Substitutions in a minibinder against a GLPGLI family protein

A methionine on one strand of the target, a GLPGLI family protein from Rhodothermales, touches both a strand and a helix of our 76-residue starting minibinder. The binder's second strand pairs with that target strand through backbone hydrogen bonds, while its helix lies against nearby hydrophobic side chains. All structures here are models, and every effect on binding is computed from them rather than measured.

Target sequence, possibly a single domain: MRHLVLLLALFLSVPALAQEGTVRYEITTRLDIELPPEMQHMADQFPSTMTASKLLHFDESSSLLVAAPEAEEEDEDFSSGGMRVMFRRAQEENALYVDRDAGTSVEKRDFMGRTFLIDGEPEPLAWRLTDEQSEFLGYPCMKATAMRDTVAVEAWFTPEIPVSAGPEDFGGLPGLILVLTLDDARQTFIAREVTLEPLAEGTIAAPEDGRRVTEEEFTTIMKEKIEEMQKAYGGRRGGFTIRG

Starting binder: MEKELKEIIFEFSAGNSTYIIELIYDDDPDDDERELVKEAVKVIESLIAKLASGNPNDSDSSIYVHKRKDKSSINK

Co-folded model of the target and the binder:
Amino acid sequence: MRHLVLLLALFLSVPALAQEGTVRYEITTRLDIELPPEMQHMADQFPSTMTASKLLHFDESSSLLVAAPEAEEEDEDFSSGGMRVMFRRAQEENALYVDRDAGTSVEKRDFMGRTFLIDGEPEPLAWRLTDEQSEFLGYPCMKATAMRDTVAVEAWFTPEIPVSAGPEDFGGLPGLILVLTLDDARQTFIAREVTLEPLAEGTIAAPEDGRRVTEEEFTTIMKEKIEEMQKAYGGRRGGFTIRG
Amino acid sequence: MEKELKEIIFEFSAGNSTYIIELIYDDDPDDDERELVKEAVKVIESLIAKLASGNPNDSDSSIYVHKRKDKSSINK
Repeated sequence: MRHLVLLLALFLSVPALAQEGTVRYEITTRLDIELPPEMQHMADQFPSTMTASKLLHFDESSSLLVAAPEAEEEDEDFSSGGMRVMFRRAQEENALYVDRDAGTSVEKRDFMGRTFLIDGEPEPLAWRLTDEQSEFLGYPCMKATAMRDTVAVEAWFTPEIPVSAGPEDFGGLPGLILVLTLDDARQTFIAREVTLEPLAEGTIAAPEDGRRVTEEEFTTIMKEKIEEMQKAYGGRRGGFTIRG
Repeated sequence: MEKELKEIIFEFSAGNSTYIIELIYDDDPDDDERELVKEAVKVIESLIAKLASGNPNDSDSSIYVHKRKDKSSINK
């Protein structure tokens, strides 16, 4: 059948690959360290930012955010006389699964040597689309703004990847978020790589290993543990743990 | 004896991340070093408070003090 070419042309009319893949976000946090006058001579020994990388695996209806294996956090080390300060991000298996169709999430979080699975229902943001346009990683992007509680959020999303996903539990825009800023850019998420290809089976799955709690229950557990430590160490307020 | 050190470890959570800040100093500091350590602790605590402010229900700070009998510290 030399006329099967027409059937093949009809078969190619379904462009599904633009709706799943992986984004590597670089996360930059501005530290805004305020030094007292007696420490101003050490100002260049303190970092002005911290960076981290995470991977977002996404498809049409869900996403999984995990730590990036290849993007290690920089250890900050400085010396001044006999004193040294090191800044680093803990190695952890934290993850955030989001089911956008159900409006639910599961966060895997380590806390004091225990693993918790925190069930959530992310509240959709009231995005305001703007007429600002830019380009990131070769994708045309539009800017949207929102408020989460008292924190200003700005997002640049691309409609060329028509998936309502983004870093953390941000989403709900008609395209993938490639750049997101919080709190006057004190924290910034920037897509550094986007790979649009079919994901291996099971790549996006809700984490299952841990004690399942609600967000309210987890908050209570944290507060009780902090109080327990405060009683053991003489009642310091503010969540300090002192081991000697 | 000259290389006895103390460590103060600040472990805190902000967002979906856990951070560690380690302050290492001489176990027997002179008055100038002692004052510098006190100011560094205040700076670190202020930084932790800023980093946790966007998620007050997730704010958790831990300070670990270790006394080490060692001529070297974190690089060994």

The methionine is target Met83. Each variant is compared with its parent, the best design up to that point.

E33Q/E39L/A40M/D60Y appears beneficial to predicted binding. On the binder helix, Ala40 touched only target Met83, whereas the longer Met40 also reaches Met39, Phe46, Phe78 and Val85. Leu39 stays against target Glu38 and Met39 without the old glutamate's like charge. Binder Gln33 hydrogen-bonds to the backbone of target Gly82, and Tyr60, on the third strand, finds target Phe111. Better burial and less repulsion plausibly share the credit. This variant becomes the parent.

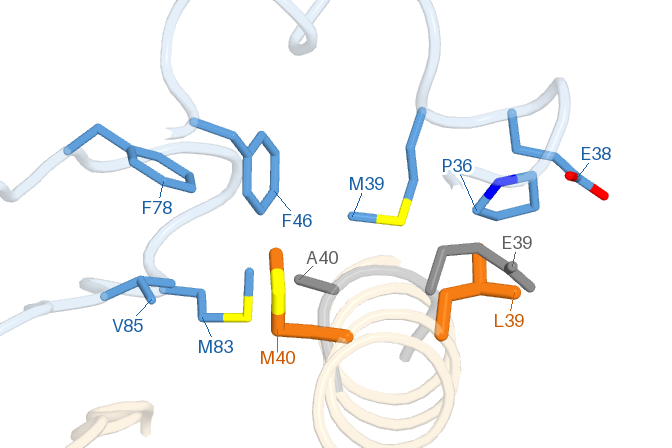
A40M and E39L near target Glu38, Met39, Phe46 and Met83, with old side chains in gray, new ones in orange and target residues in blue. Only one of the repeated predictions is pictured each time, with dashes for its possible hydrogen bonds; the text goes by what most predictions agree on, which may be fewer bonds.

According to the structural model, L23I/I24Y/Y25S/V37I decreases binding to the target. On the pairing strand, Ile23 keeps target Met83 but loses Val85, and the small Ser25 gives up the tyrosine's contact with target Ile242. Binder Tyr24 adds target Met86 and Ile37 adds Phe240, apparently too little to compensate.

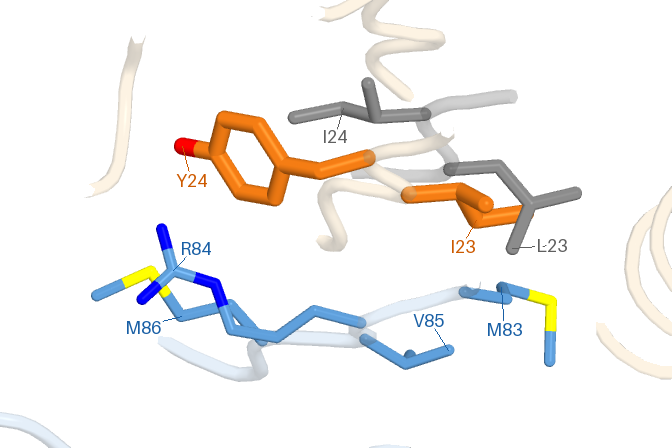
I24Y and L23I beside target Met83, Arg84, Val85 and Met86.

In the L23K/I24T variant, the binder's predicted hold is much weaker. The model cannot place the binder reliably, so we can read only the old contacts. Binder Leu23 rested on target Met83 and Val85, an unwelcoming place for a charge, and Ile24 lay along target Arg84.

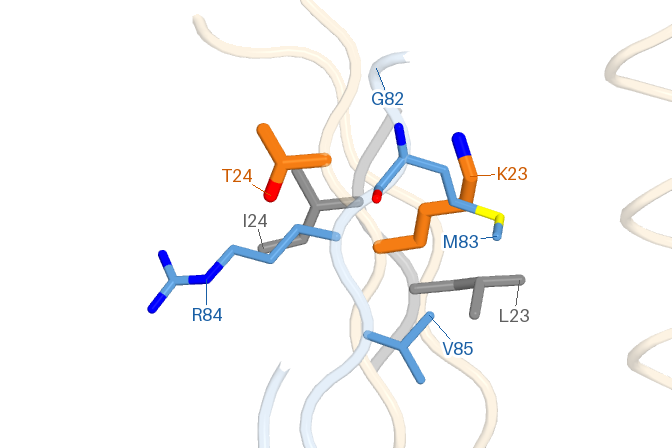
I24T and L23K, laid onto the parent's pose, near target Met83, Arg84 and Val85.

L39K/L47K, compared with the parent, produces looser binding in the model. Binder Lys39 forms a salt bridge with target Glu38 but leaves Met39. Lys47, also on the helix, stays against target Leu31 and Ile33 and hydrogen-bonds to the Leu31 backbone. Exposed polar bonds compete with water and probably do not repay the loss of two leucines.

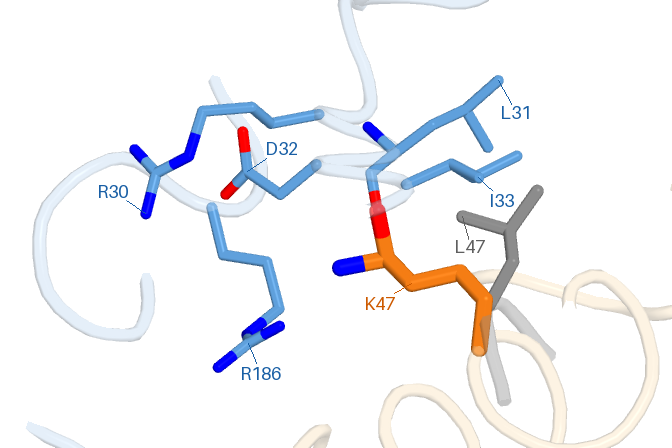
L47K beside target Leu31, Asp32 and Ile33.

For V37W/M40T, the prediction is a setback. Binder Thr40 retains only target Met83 from the cluster that methionine reached. Trp37, despite its bulk, merely grazes Met83, where valine sat snugly. The helix seems to need reach at one position and a compact shape at the other.

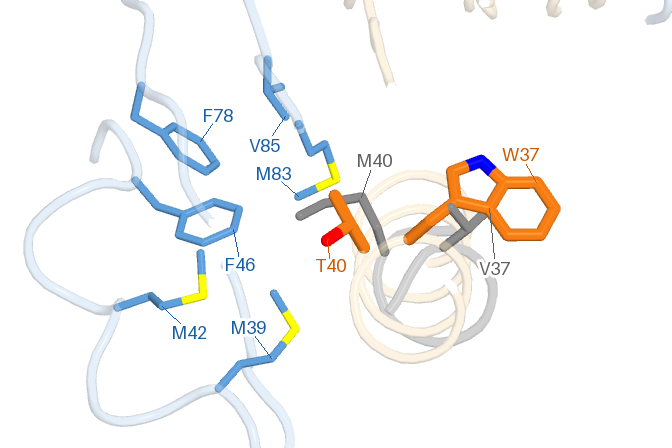
M40T and V37W near target Met39, Phe46, Phe78, Met83 and Val85.

Variant E22S/N57D comes out at about the parent's predicted affinity. Binder Ser22 loses the salt bridge to target Arg88 but keeps its backbone pairing with Met86, and Asp57, in a loop, only brushes target Met222. The salt bridge therefore looks dispensable here. The parent is retained.

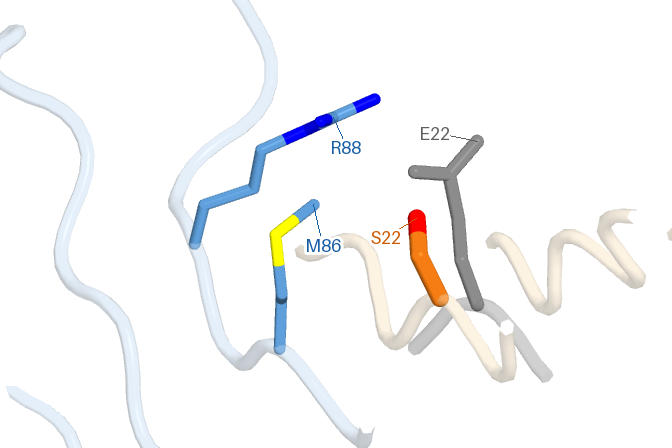
E22S beside target Met86 and Arg88.

G15D/Y25D/L36H/V65A appears strongly detrimental to predicted binding, and no trustworthy pose emerges. In the parent, the backbone of binder Gly15 bonds to target Arg109, Tyr25 and Val65 touch target Ile242, and Leu36 lies against Ser80 and Met83. Stripping hydrophobic surface while altering a loop glycine could hurt in several ways.

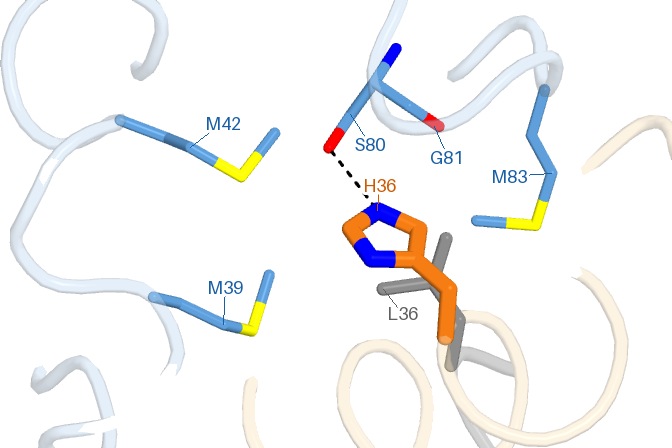
L36H near target Ser80, Gly81 and Met83.

According to the model, L23G/S61Y greatly decreases binding. Gly23 has no side chain to offer target Met83 and Val85, and glycine tends to destabilize strands. The binder shifts, with Tyr61 against target Gly238 and binder Asn16 parted from target Lys54. The new contacts seem a poor exchange.

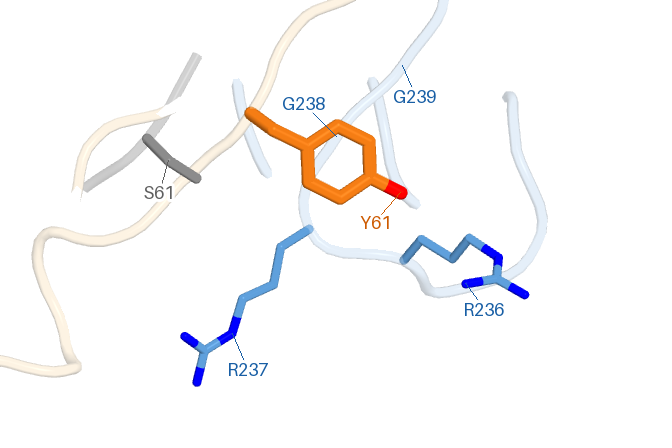
S61Y near target Arg237, Gly238 and Gly239, with the old binder laid onto the new pose.

In the N16G/K76D variant, the predicted hold is much stronger. Binder Asn16, in the loop before the pairing strand, hydrogen-bonded to target Lys54, Asn94, Glu107 and Glu168; Gly16 keeps only a backbone bond to Lys54. Nearby, however, binder Phe12 gains target Met50, Ala14 gains Thr29, and Thr18 recovers a bond to Glu92. Glycine may let the turn settle more comfortably. Position 76 makes no steady contact in either form, though a contribution from it cannot be excluded. Both substitutions pass into the new parent.

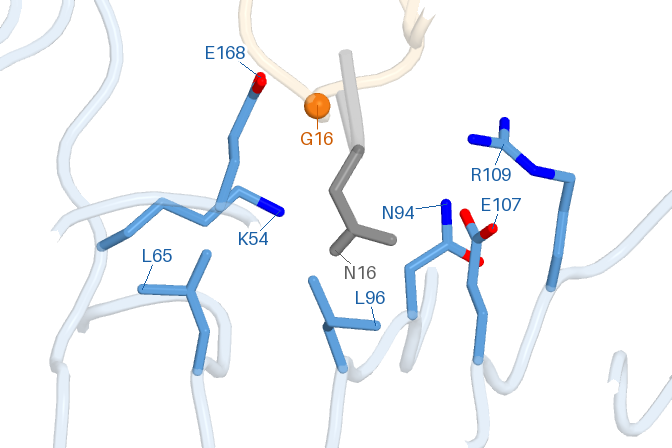
N16G near target Lys54, Asn94, Glu107 and Glu168.

Y64F/S72K, set against this parent, produces looser predicted binding. Without its hydroxyl, binder residue 64 on the third strand keeps target Met229 but loses Met112, and Tyr60 slips off target Phe218. Loop position 72 stays clear of the target. The tyrosine may help seat this strand.

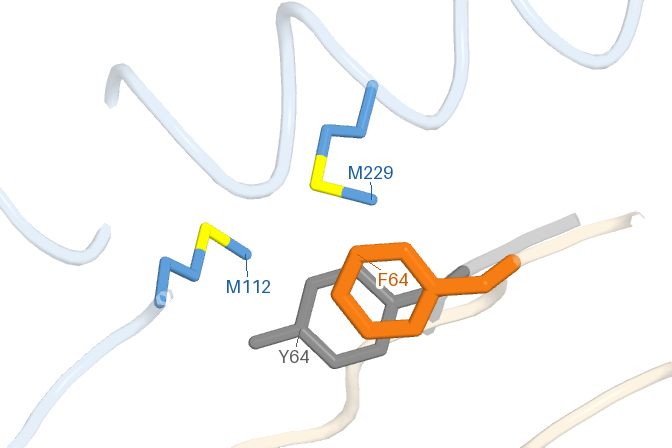
Y64F beside target Met112 and Met229.

For T18G/Y19G/V37A/N57K, the prediction is a large setback. Binder Thr18 bonded to target Ala90 and Glu92, and Tyr19 lay against Met50 and Arg89; the glycines only skim this surface, probably loosening the strand. Ala37 largely withdraws from target Met83. Binder Lys57 trades hydrogen bonds to target Glu168 and Asp169 for a salt bridge to Glu123.

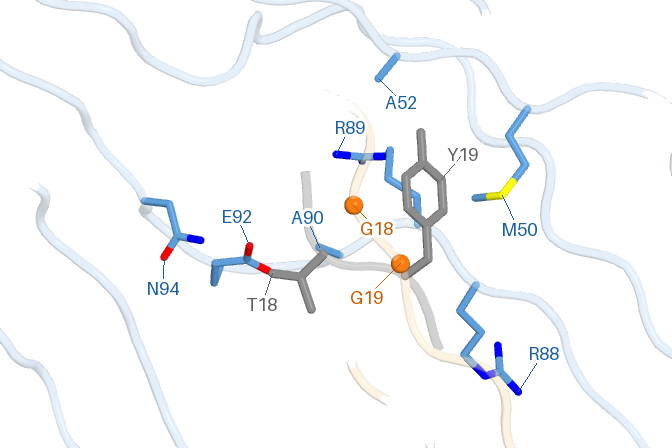
T18G and Y19G near target Met50, Arg89, Ala90 and Glu92.

Variant K6W/G54R loses predicted affinity. Binder position 6 has no steady target contact before or after. At the helix end, Arg54 replaces a glycine and forms a salt bridge with target Asp183, but also approaches the positive Arg186. Neighbouring binder Asn55 loses its bond to target Glu168, suggesting that the arginine disturbs this corner.

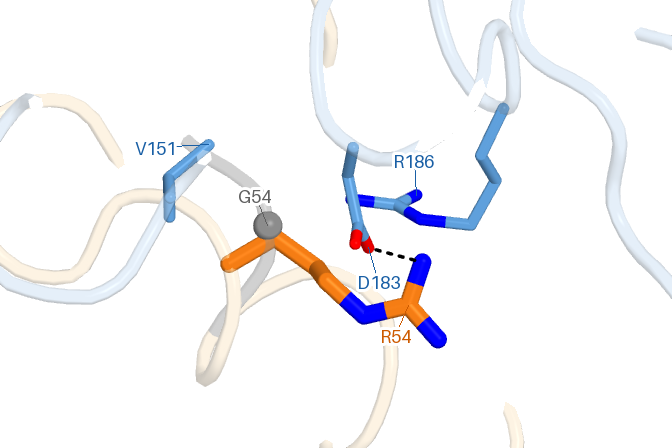
G54R near target Val151, Asp183 and Arg186.

L36R/G54R appears strongly detrimental to predicted binding. Binder Arg54 again nears target Arg186, now without the salt bridge. Binder Arg36 keeps target Met83 but loses Gly81, and Gln33 loses its bond to target Gly82. A charge beside the methionine plausibly adds to the cost.

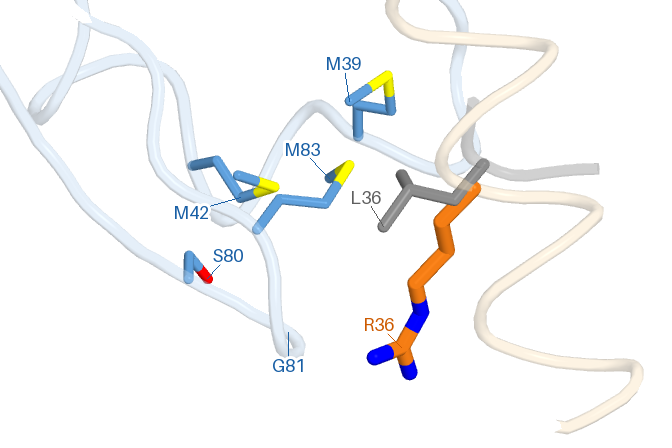
L36R near target Ser80, Gly81 and Met83.

According to the model, G54R/I63M decreases binding. Binder Arg54 sits between target Asp183 and Arg186, and Asn55 again lets go of target Glu168. Met63, on the third strand, makes only glancing contacts, as isoleucine did. Arginine at 54 accompanies a loss with each of these partners, which makes it the likely culprit, although it is never tested alone.

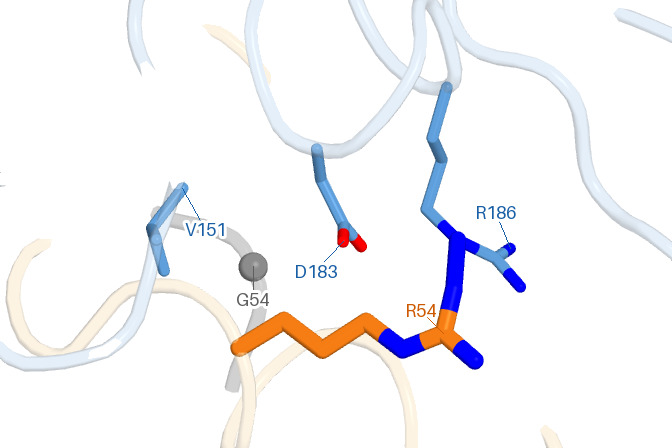
G54R beside target Asp183 and Arg186.

In the I8Y/G15M/I24Q/Y60P variant, the predicted hold is much weaker. Binder Met15 reaches target Ile27, Met50 and Ala52, but Phe12 and Ala14 lose their partners, as though the turn were crowded. Pro60, a poor strand residue, gives up the tyrosine's firm contacts with target Arg109, Phe218 and Met222. Gln24 keeps its backbone pairing, and Tyr8 has no steady partner.

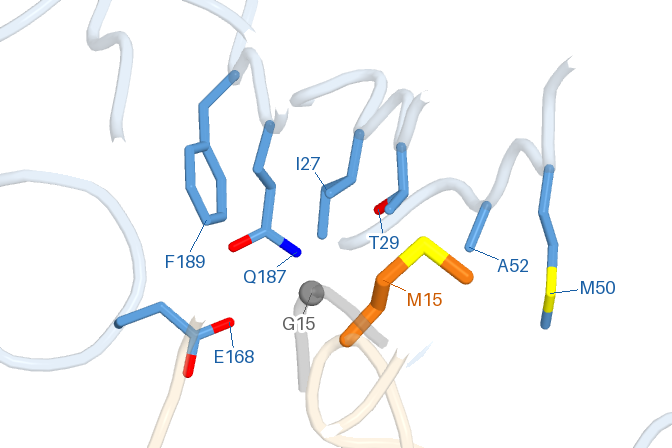
G15M near target Ile27, Thr29, Met50 and Ala52.

I20D/V41T/D58Y/S61F, compared with the parent, produces far looser predicted binding. Binder Asp20 still pairs with the backbone of target Arg88, but loses isoleucine's side-chain contacts with Arg88 and Ala90, and no salt bridge replaces them. Binder Tyr58 gains target Arg109 and Arg243, and Phe61 gains Phe240 and Ile242, while Thr41 stays clear. These additions apparently cannot offset a weakened pairing strand.

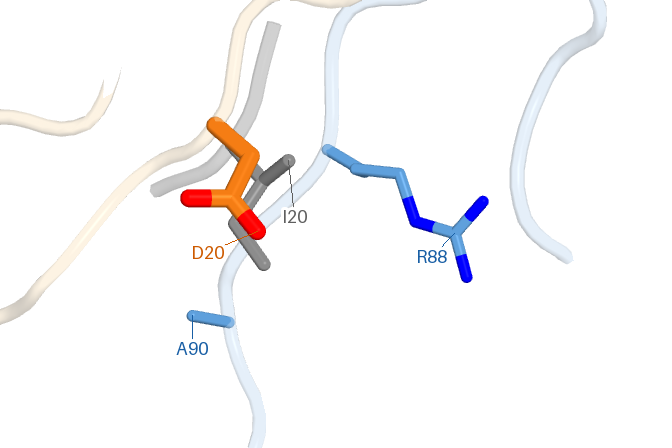
I20D beside target Arg88 and Ala90.

For D58N/I63M, the prediction is a setback. Asn58 removes a binder loop charge close to target Glu168 but loses the hydrogen bond to Gln187. Binder Met63 gains target Phe240, while Tyr60 loses Phe218. The contacts do not clearly explain the outcome.

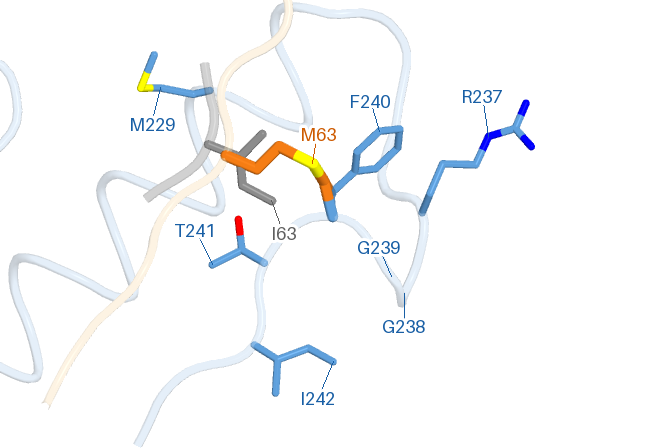
I63M near target Met229, Gly239 and Phe240.

Variant Y19F/E22D/L23F/E45M suffers a large loss of predicted affinity. Binder Phe19 and Phe23 keep their old partners and add target Thr51 and Met83, respectively. The shorter Asp22 loses the Arg88 salt bridge, which seemed dispensable earlier, and Met45 has no steady contact. Binder Leu36 and Leu39 lose target Gly81 and Met39, so the bulkier Phe23 may displace the helix, but the cause is uncertain.

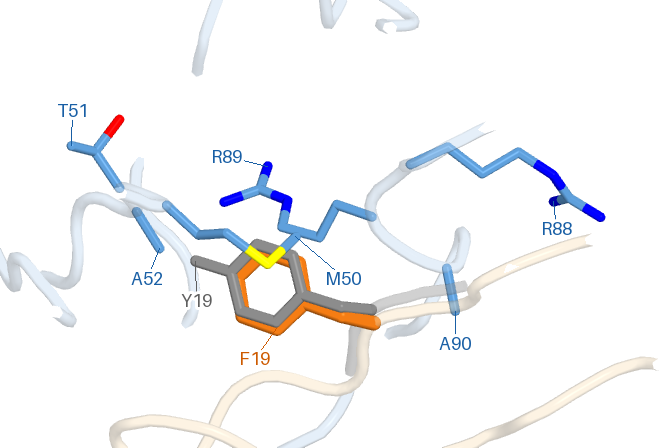
Y19F near target Met50, Thr51 and Arg89.

The best design overall is the N16G/K76D variant, which also carries E33Q/E39L/A40M/D60Y. It is predicted to bind far better than the starting design, and its interface is modelled with confidence.

Final binder: MEKELKEIIFEFSAGGSTYIIELIYDDDPDDDQRELVKLMVKVIESLIAKLASGNPNDSYSSIYVHKRKDKSSIND

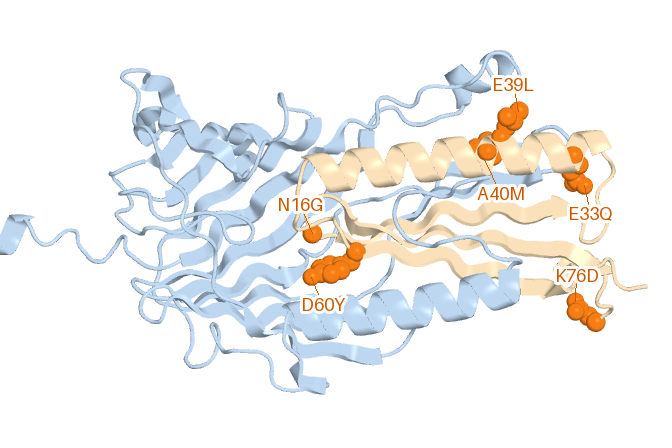
The final complex, with the target in pale blue, the binder in pale orange and side chains that differ from the start as orange spheres.

The predictions favor a binder whose residues 18 to 24 pair with the target strand from Arg84 to Ala90, with threonine at 18, an aromatic ring at 19, isoleucine at 20 and leucine at 23. On the helix they favor a compact Val37 and a hydrophobic Leu36 at target Met83, a long Met40 reaching Met39 and Phe46, and leucines at 39 and 47 facing target Met39, Leu31 and Ile33. Tyrosines at binder positions 60 and 64 cover target Phe218, Met222, Met112 and Met229, and glycines suit binder positions 15, 16 and 54.

They disfavor charges on these hydrophobic patches, glycine or proline in place of contacting strand residues, and arginine beside target Arg186. Most of these preferences are inferred from grouped substitutions, but throughout, a well-seated strand and fitted hydrophobic side chains seem to matter more to predicted binding than an extra salt bridge.